# Substitutions in a minibinder against Cytobacillus Hsp20

The target was the heat-shock protein Hsp20 from Cytobacillus.

Target sequence: MNHKDENETDGLSEIEKWLETFFLDPLTSYMDQTTFRIDLYETDDQIIIEALLLDFHSPDVIVHLHRDCVVICVAQANIEKLVKREINLPFSVIDKNVYGHLHNNILEIFISKNEPGLGKNRRMLFYEEK

Starting binder sequence: SFLDNITVEDVEAIFKKHMDKLREKAEKLGEKNPEKKKWYLQVIELFIKFATKKFERILAESSSPEVAYKKMKYLVKRVNKKADEFFGQ

Structure prediction before any mutation:
């Protein structure tokens, strides 16, 4: 220990940058920057997918459930533009109970890990009035 | 049940309790290695700073206090696991 580590402050700065990245993104890609941000949460019995649609005006959302993938398609009112994200999950979602809602341009999708779904609706529609 | 009438204030209090426990963990590590005590405390405060920022977003973005609680439990679990890994636990 004869050399003073002149990077002690830099060491904390590096940890701070690392923590910032850790808390921003278990799944962040540049797609968050070019489409919209997704956050994932896992509880004992559910996966919660959160989509931040804050940059959209009056979004209309279609969510497609595939075998092990969820596709979120967003259309903005009065603009012919469709933006989508695909979220791969490590288990089958097509046969699970799934529900969600959209409020204040934030979409929450709740996917049960265990509770069976009906298997009938592979497609959900969300929108907010005014 | 516990979640039926949970409030935002309840969720906030629970989150604070978990952050206090993280501080206690860093204090105990510092007692075992006094030369590194300042470092442990500085690092844990960074963990708490960013966990708190994420928690504030969870509160603002969640549809209900019940949903916020669920998201907060996951956040706390991740923070505790990462802190344990960082400190060699």
């Amino acid at each position: 220990m004869n050399h003073k580590d002149e990077n002690e402050t830099d060491g904390l700065s590096e940890i701070e940058k690392w923590l910032e990245t850790f808390f921003l993104d278990p799944l962040t890609s540049y797609m968050d920057q070019t489409t919209f941000r997704i956050d994932l949460y896992e509880t004992d019995d559910q996966i919660i997918i959160e989509a931040l649609l804050l940059d959209f005006h009056s979004p209309d959302v279609i969510v497609h459930l595939h075998r092990d993938c969820v596709v979120i398609c967003v259309a903005q009112a009065n603009i012919e533009k469709l933006v989508k994200r695909e979220i791969n999950l490590p288990f089958s979602v097509i046969d699970k109970n799934v529900y969600g809602h959209l409020h204040n341009n934030i979409l929450e999708i709740f996917i049960s890990k265990n509770e069976p779904g009906l298997g009938k609706n592979r497609r959900m529609l969300f929108y907010e009035e005014k | 049940s516990f979640l039926d009438n949970i409030t935002v204030e309840d969720v906030e209090a629970i989150f604070k309790k978990h952050m206090d426990k993280l501080r206690e963990k860093a204090e105990k590590l510092g007692e075992k290695n006094p030369e590194k005590k300042k470092w442990y405390l500085q690092v844990i405060e960074l963990f708490i700073k960013f966990a708190t920022k994420k928690f504030e977003r969870i509160l603002a973005e969640s549809s209900s206090p019940e949903v916020a609680y669920k998201k907060m439990k996951y956040l706390v679990k991740r923070v505790n696991k990462k802190a344990d890994e960082f400190f060699g636990q």

All structures and binding changes described here were computational predictions rather than experimental observations.

(1) The first candidate combined E61->T and L75->N. Binder E61 lay against target E50, L52 and I106, near D39, while binder L75 touched target F23. The pair was predicted to boost binding and became the parent sequence. T61 kept the packing and hydrogen-bonded to target E50, whereas N75 had no steady contact. Relief of repulsion from the acidic target residues probably helped, although neither substitution was tested alone.

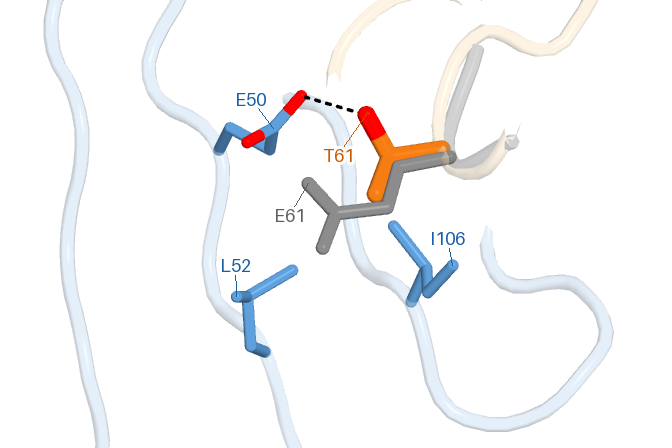
E61->T, with the old side chain in gray, the new one in orange and target E50, L52 and I106 in blue. Here and below, any dashes link polar atoms that lie close in one sampled model; some don't hold up in repeat predictions, and the text doesn't count them.

(2) S63->D and K71->R changed two partners of target E108. Binder S63 hydrogen-bonded to it and touched target H101; binder K71 formed salt bridges with target E50 and E108 and contacted Y41 and I48. Predicted binding diminished sharply. No reliable pose emerged, so repulsion between binder D63 and target E108 remained only a possible cause.

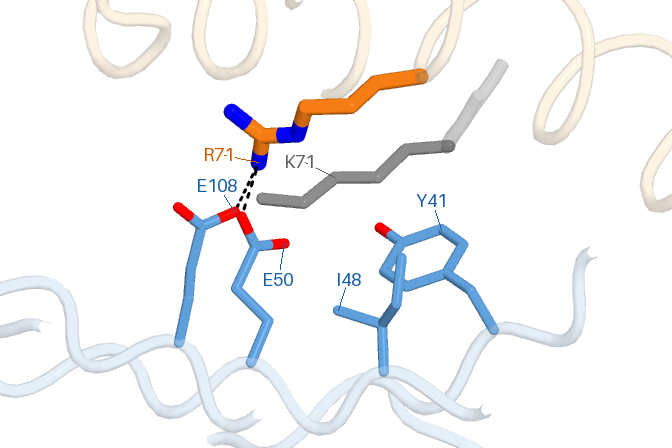
K71->R beside target Y41, I48, E50 and E108.

(3) T61->Y and S62->K replaced the threonine bonded to target E50 and a loop serine that grazed target E108. This candidate was predicted to diminish binding greatly. Y61 retained the packing without the hydrogen bond, and K62 had no stable partner. Binder S63 lost its backbone bond to target E108, suggesting a disturbed loop.

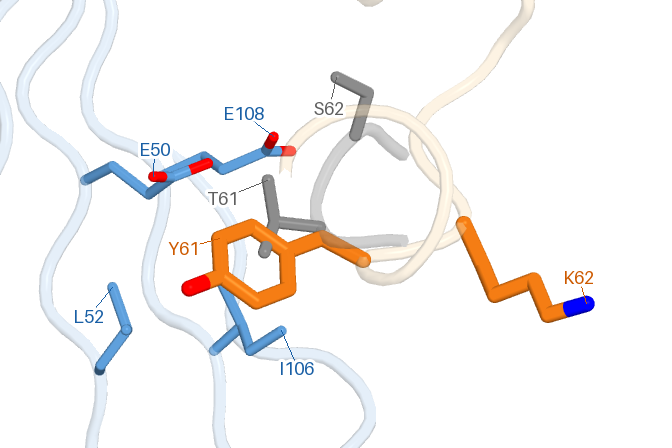
T61->Y and S62->K with target E50, L52, I106 and E108.

(4) In binder helix 3, V67->F altered a contact with target F110, and K71->Q removed the lysine bridging target E50 and E108. Modelled binding was much diminished, and the binder could not be placed with confidence. Lost charge pairing or added bulk could have been responsible.

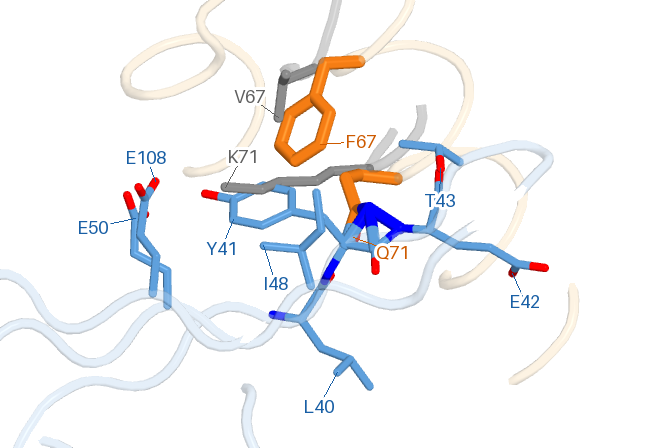
K71->Q and V67->F near target residues including Y41, I48, E50 and E108.

(5) L46->I affected a contact with target I15 and E16, and V79->I one with target F23. Predicted binding was essentially unchanged, and the parent sequence was retained. I46 touched target L12 and E16, and I79 still met F23, although binder A51 no longer did. These similar hydrophobic side chains apparently offered comparable packing.

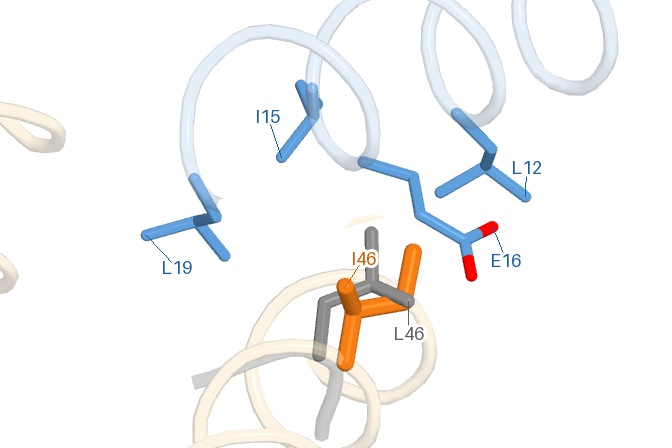
L46->I beside target L12, I15, E16 and L19.

(6) S62->N was paired with R78->I. The serine lightly touched target E108, while the arginine rested on target F22 and hydrogen-bonded to its backbone. Together they were predicted to diminish binding severely. N62 brushed target N104, and I78 kept only the F22 packing. Losing the arginine's bond may have mattered, as may the repeated loss of the backbone bond from binder S63 to target E108.

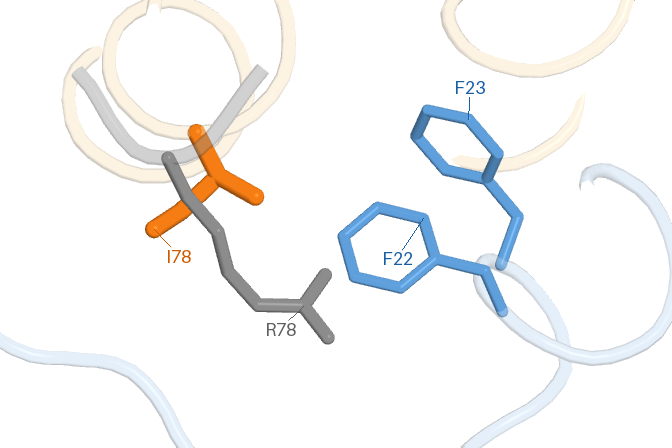
R78->I with target F22 and F23.

(7) A60->M and Y74->L replaced an alanine that scarcely reached target I106 and a tyrosine lying against target Y41 and E42. Computed binding diminished steeply. M60 made no lasting contact, and L74 touched only target Y41, from which binder K54 disengaged. Poorer coverage of this target strand seemingly outweighed new polar contacts elsewhere.

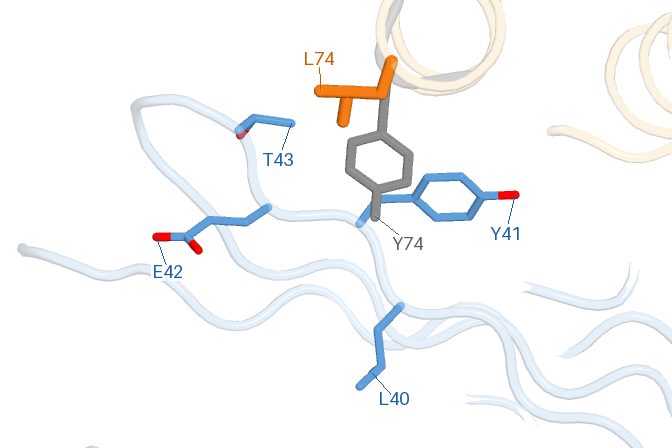
Y74->L alongside target L40, Y41, E42 and T43.

(8) A51->R and R78->E changed the binder residues contacting target F23 and F22, respectively. The prediction was greatly diminished binding. R51 still met target F23, but E78 held no steady contact. The loss of both packing and hydrogen bonding from position 78 was a plausible cause, as was placing a charge against target F23.

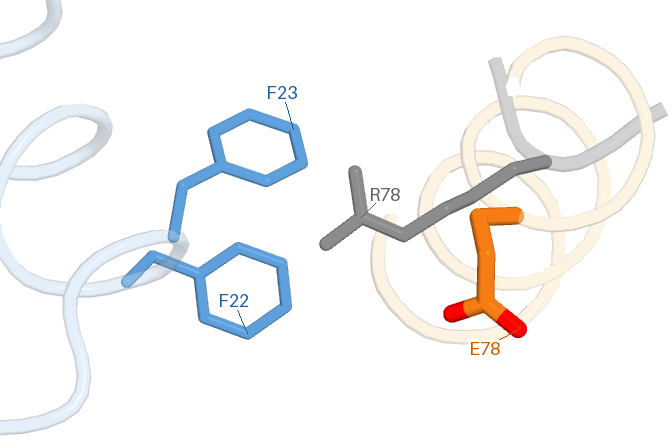
R78->E with target F22 and F23.

(9) F47->W and T61->Y both lay in binder helix 2, where F47 touched target L19 and T61 contacted target E50, L52 and I106. This candidate was predicted to boost binding and became the parent sequence. W47 spanned target W18, L19 and F23, while Y61 kept the threonine's packing without its hydrogen bond. Binder K53 and V79 gained contacts with target L24 and F22, respectively. The larger indole probably covered the hydrophobic helix better. Y61 had also appeared in candidate 3, so it was evidently tolerated here, but its own contribution was unresolved.

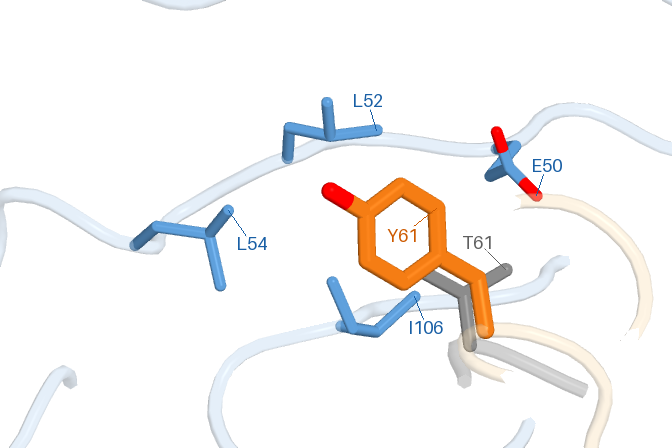
T61->Y beside target E50, L52, L54 and I106.

(10) L46->V shortened a residue touching target E16, and R57->H replaced an arginine that now contacted target L24 and bonded to its backbone. Modelled binding stayed about level, so neither substitution was kept. V46 touched target E16 and L19, while H57 met target R37, E50 and L52, hydrogen-bonding to E50. These gains may have offset packing lost at target F23 and L24.

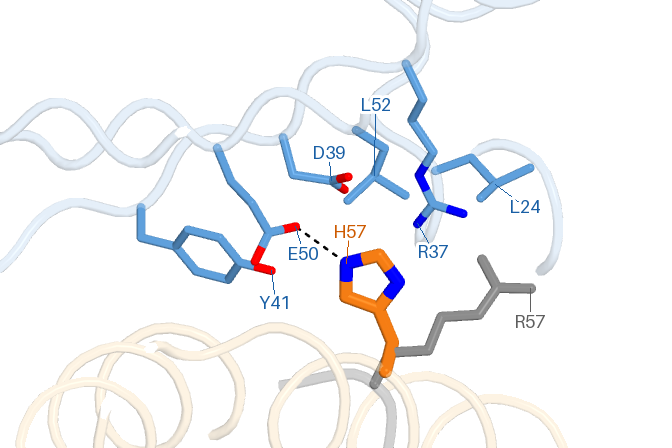
R57->H among target L24, R37, D39, Y41, E50 and L52.

(11) F50->E and K54->E introduced two acids. Binder F50 had covered target E16, L19, E20, F23 and L24; binder K54 had touched target F23, paired with D39 and hydrogen-bonded to Y41. Binding was predicted to diminish drastically. In a shifted pose, binder E50 had no stable contact and binder E54 only grazed target R37. Both acids probably suited this hydrophobic and acidic surface poorly.

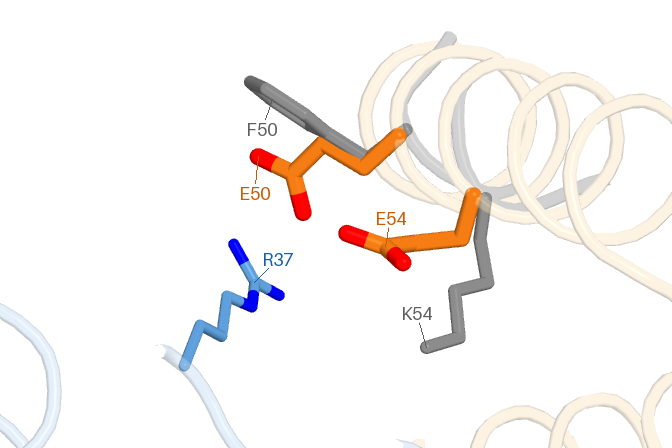
F50->E and K54->E near target R37, with the old binder overlaid on the new pose.

(12) W47->Q and V67->Y replaced the tryptophan on target W18, L19 and F23 and the valine on target F110. They strongly diminished predicted binding. The pose moved and Q47 lacked steady contacts, although Y67 touched target I48 and F110 and hydrogen-bonded to Y99. The new strand contacts apparently could not compensate for lost helix packing.

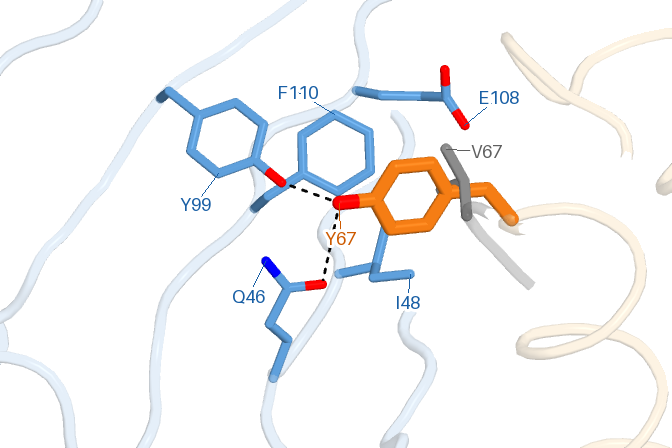
V67->Y with target Q46, I48, Y99, E108 and F110.

(13) F50->W and A51->M enlarged neighboring binder residues that both touched target F23. Computed binding was heavily diminished. Neither new side chain engaged the target steadily, and binder K49 lost its salt bridge to target E16. The extra bulk may have kept the helices from seating closely.

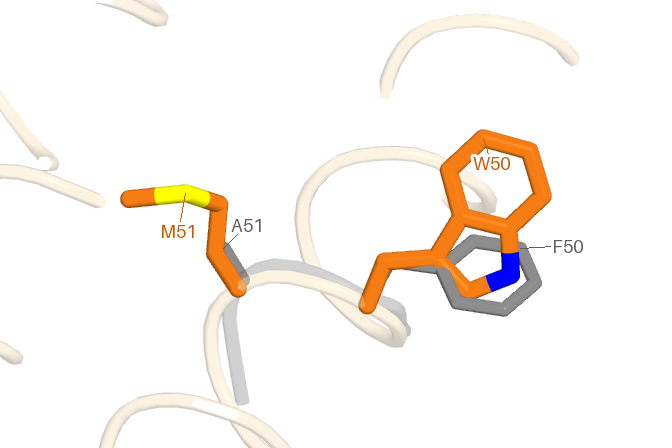
F50->W and A51->M, with the old binder overlaid on the new pose and no target residue near enough to draw.

(14) S63->I replaced the serine contacting target H101 and E108, and F86->Y added a hydroxyl to the ring on target I15 and W18. This pair was predicted to diminish binding. I63 touched target H101 and H103 and kept the backbone bond to E108, while Y86 retained only target I15. The missing serine side-chain bond and reduced aromatic packing were both possible causes.

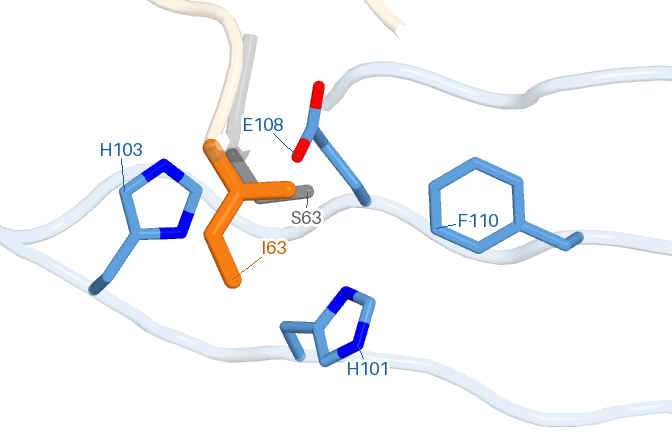
S63->I beside target H101, H103, E108 and F110.

(15) F50->A removed the ring lying across the target helix, and V79->L altered a contact with target F22 and F23. Predicted binding diminished. A50 reached only target L19, and L79 had no consistent partner, suggesting a cost from reduced hydrophobic coverage.

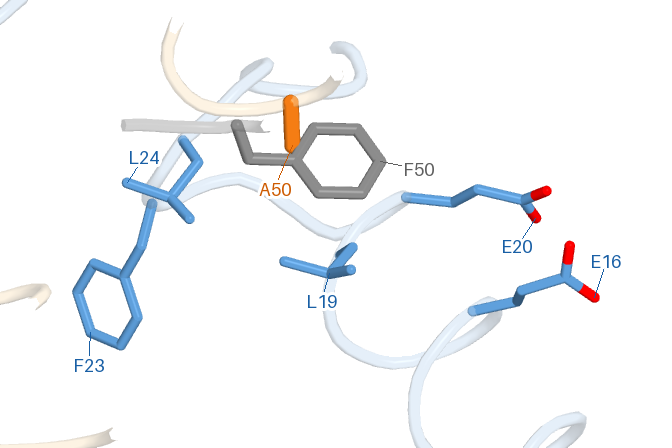
F50->A with target E16, L19, E20, F23 and L24.

(16) W47->M and R57->I replaced the tryptophan spanning target W18, L19 and F23 and the arginine bonded to target L24. The candidate was predicted to diminish binding greatly. M47 touched only target L19, and I57 hardly reached L24. Reduced packing and the lost backbone hydrogen bond may each have contributed.

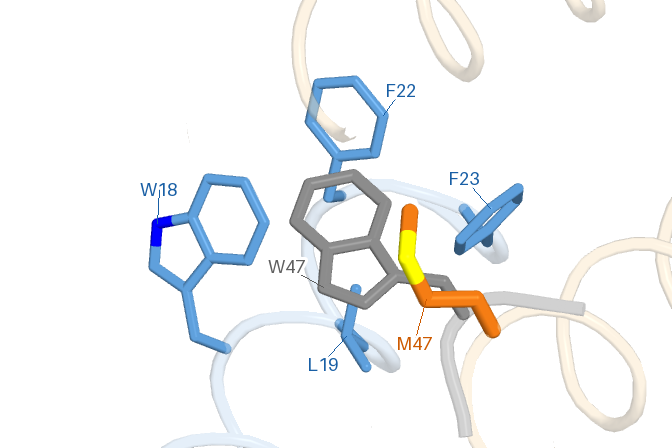
W47->M beside target W18, L19, F22 and F23.

Candidate 9 was the best overall. Relative to the start, it carried F47->W, E61->Y and L75->N, which together were predicted to boost binding greatly, with a confidently modelled interface.

Final binder sequence: SFLDNITVEDVEAIFKKHMDKLREKAEKLGEKNPEKKKWYLQVIELWIKFATKKFERILAYSSSPEVAYKKMKYNVKRVNKKADEFFGQ

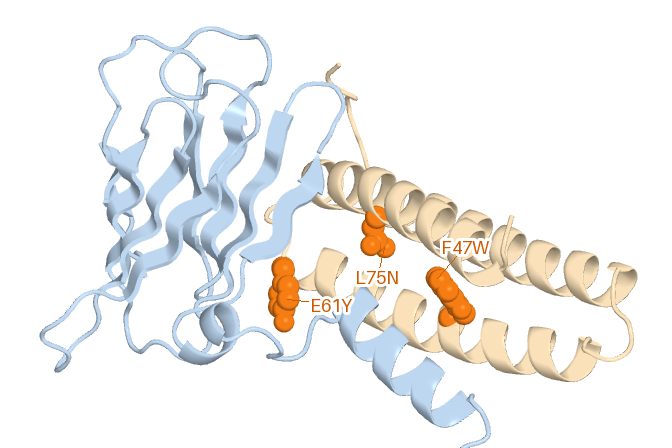
The final complex, with the target in pale blue, the binder in pale orange and side chains differing from the start as orange spheres.

The predictions favored a binder that covered the target's hydrophobic helix and complemented its acidic strands, although paired substitutions left individual roles inferred. Against the helix, they favored binder W47 and F50, a small A51, and R78 bonded to the target F22 backbone, while binder position 46 tolerated several aliphatic side chains. Against the strands, they favored binder K54 and K71 opposite target D39, E50 and E108, binder Y74 on target Y41, a compact V67 on target F110, an uncharged residue at binder position 61, and a binder S62–S63 loop bonded to target E108. They disfavored acids facing the target's acids, added bulk at binder positions 50 and 51, and loss of the rings at 47, 50 or 74.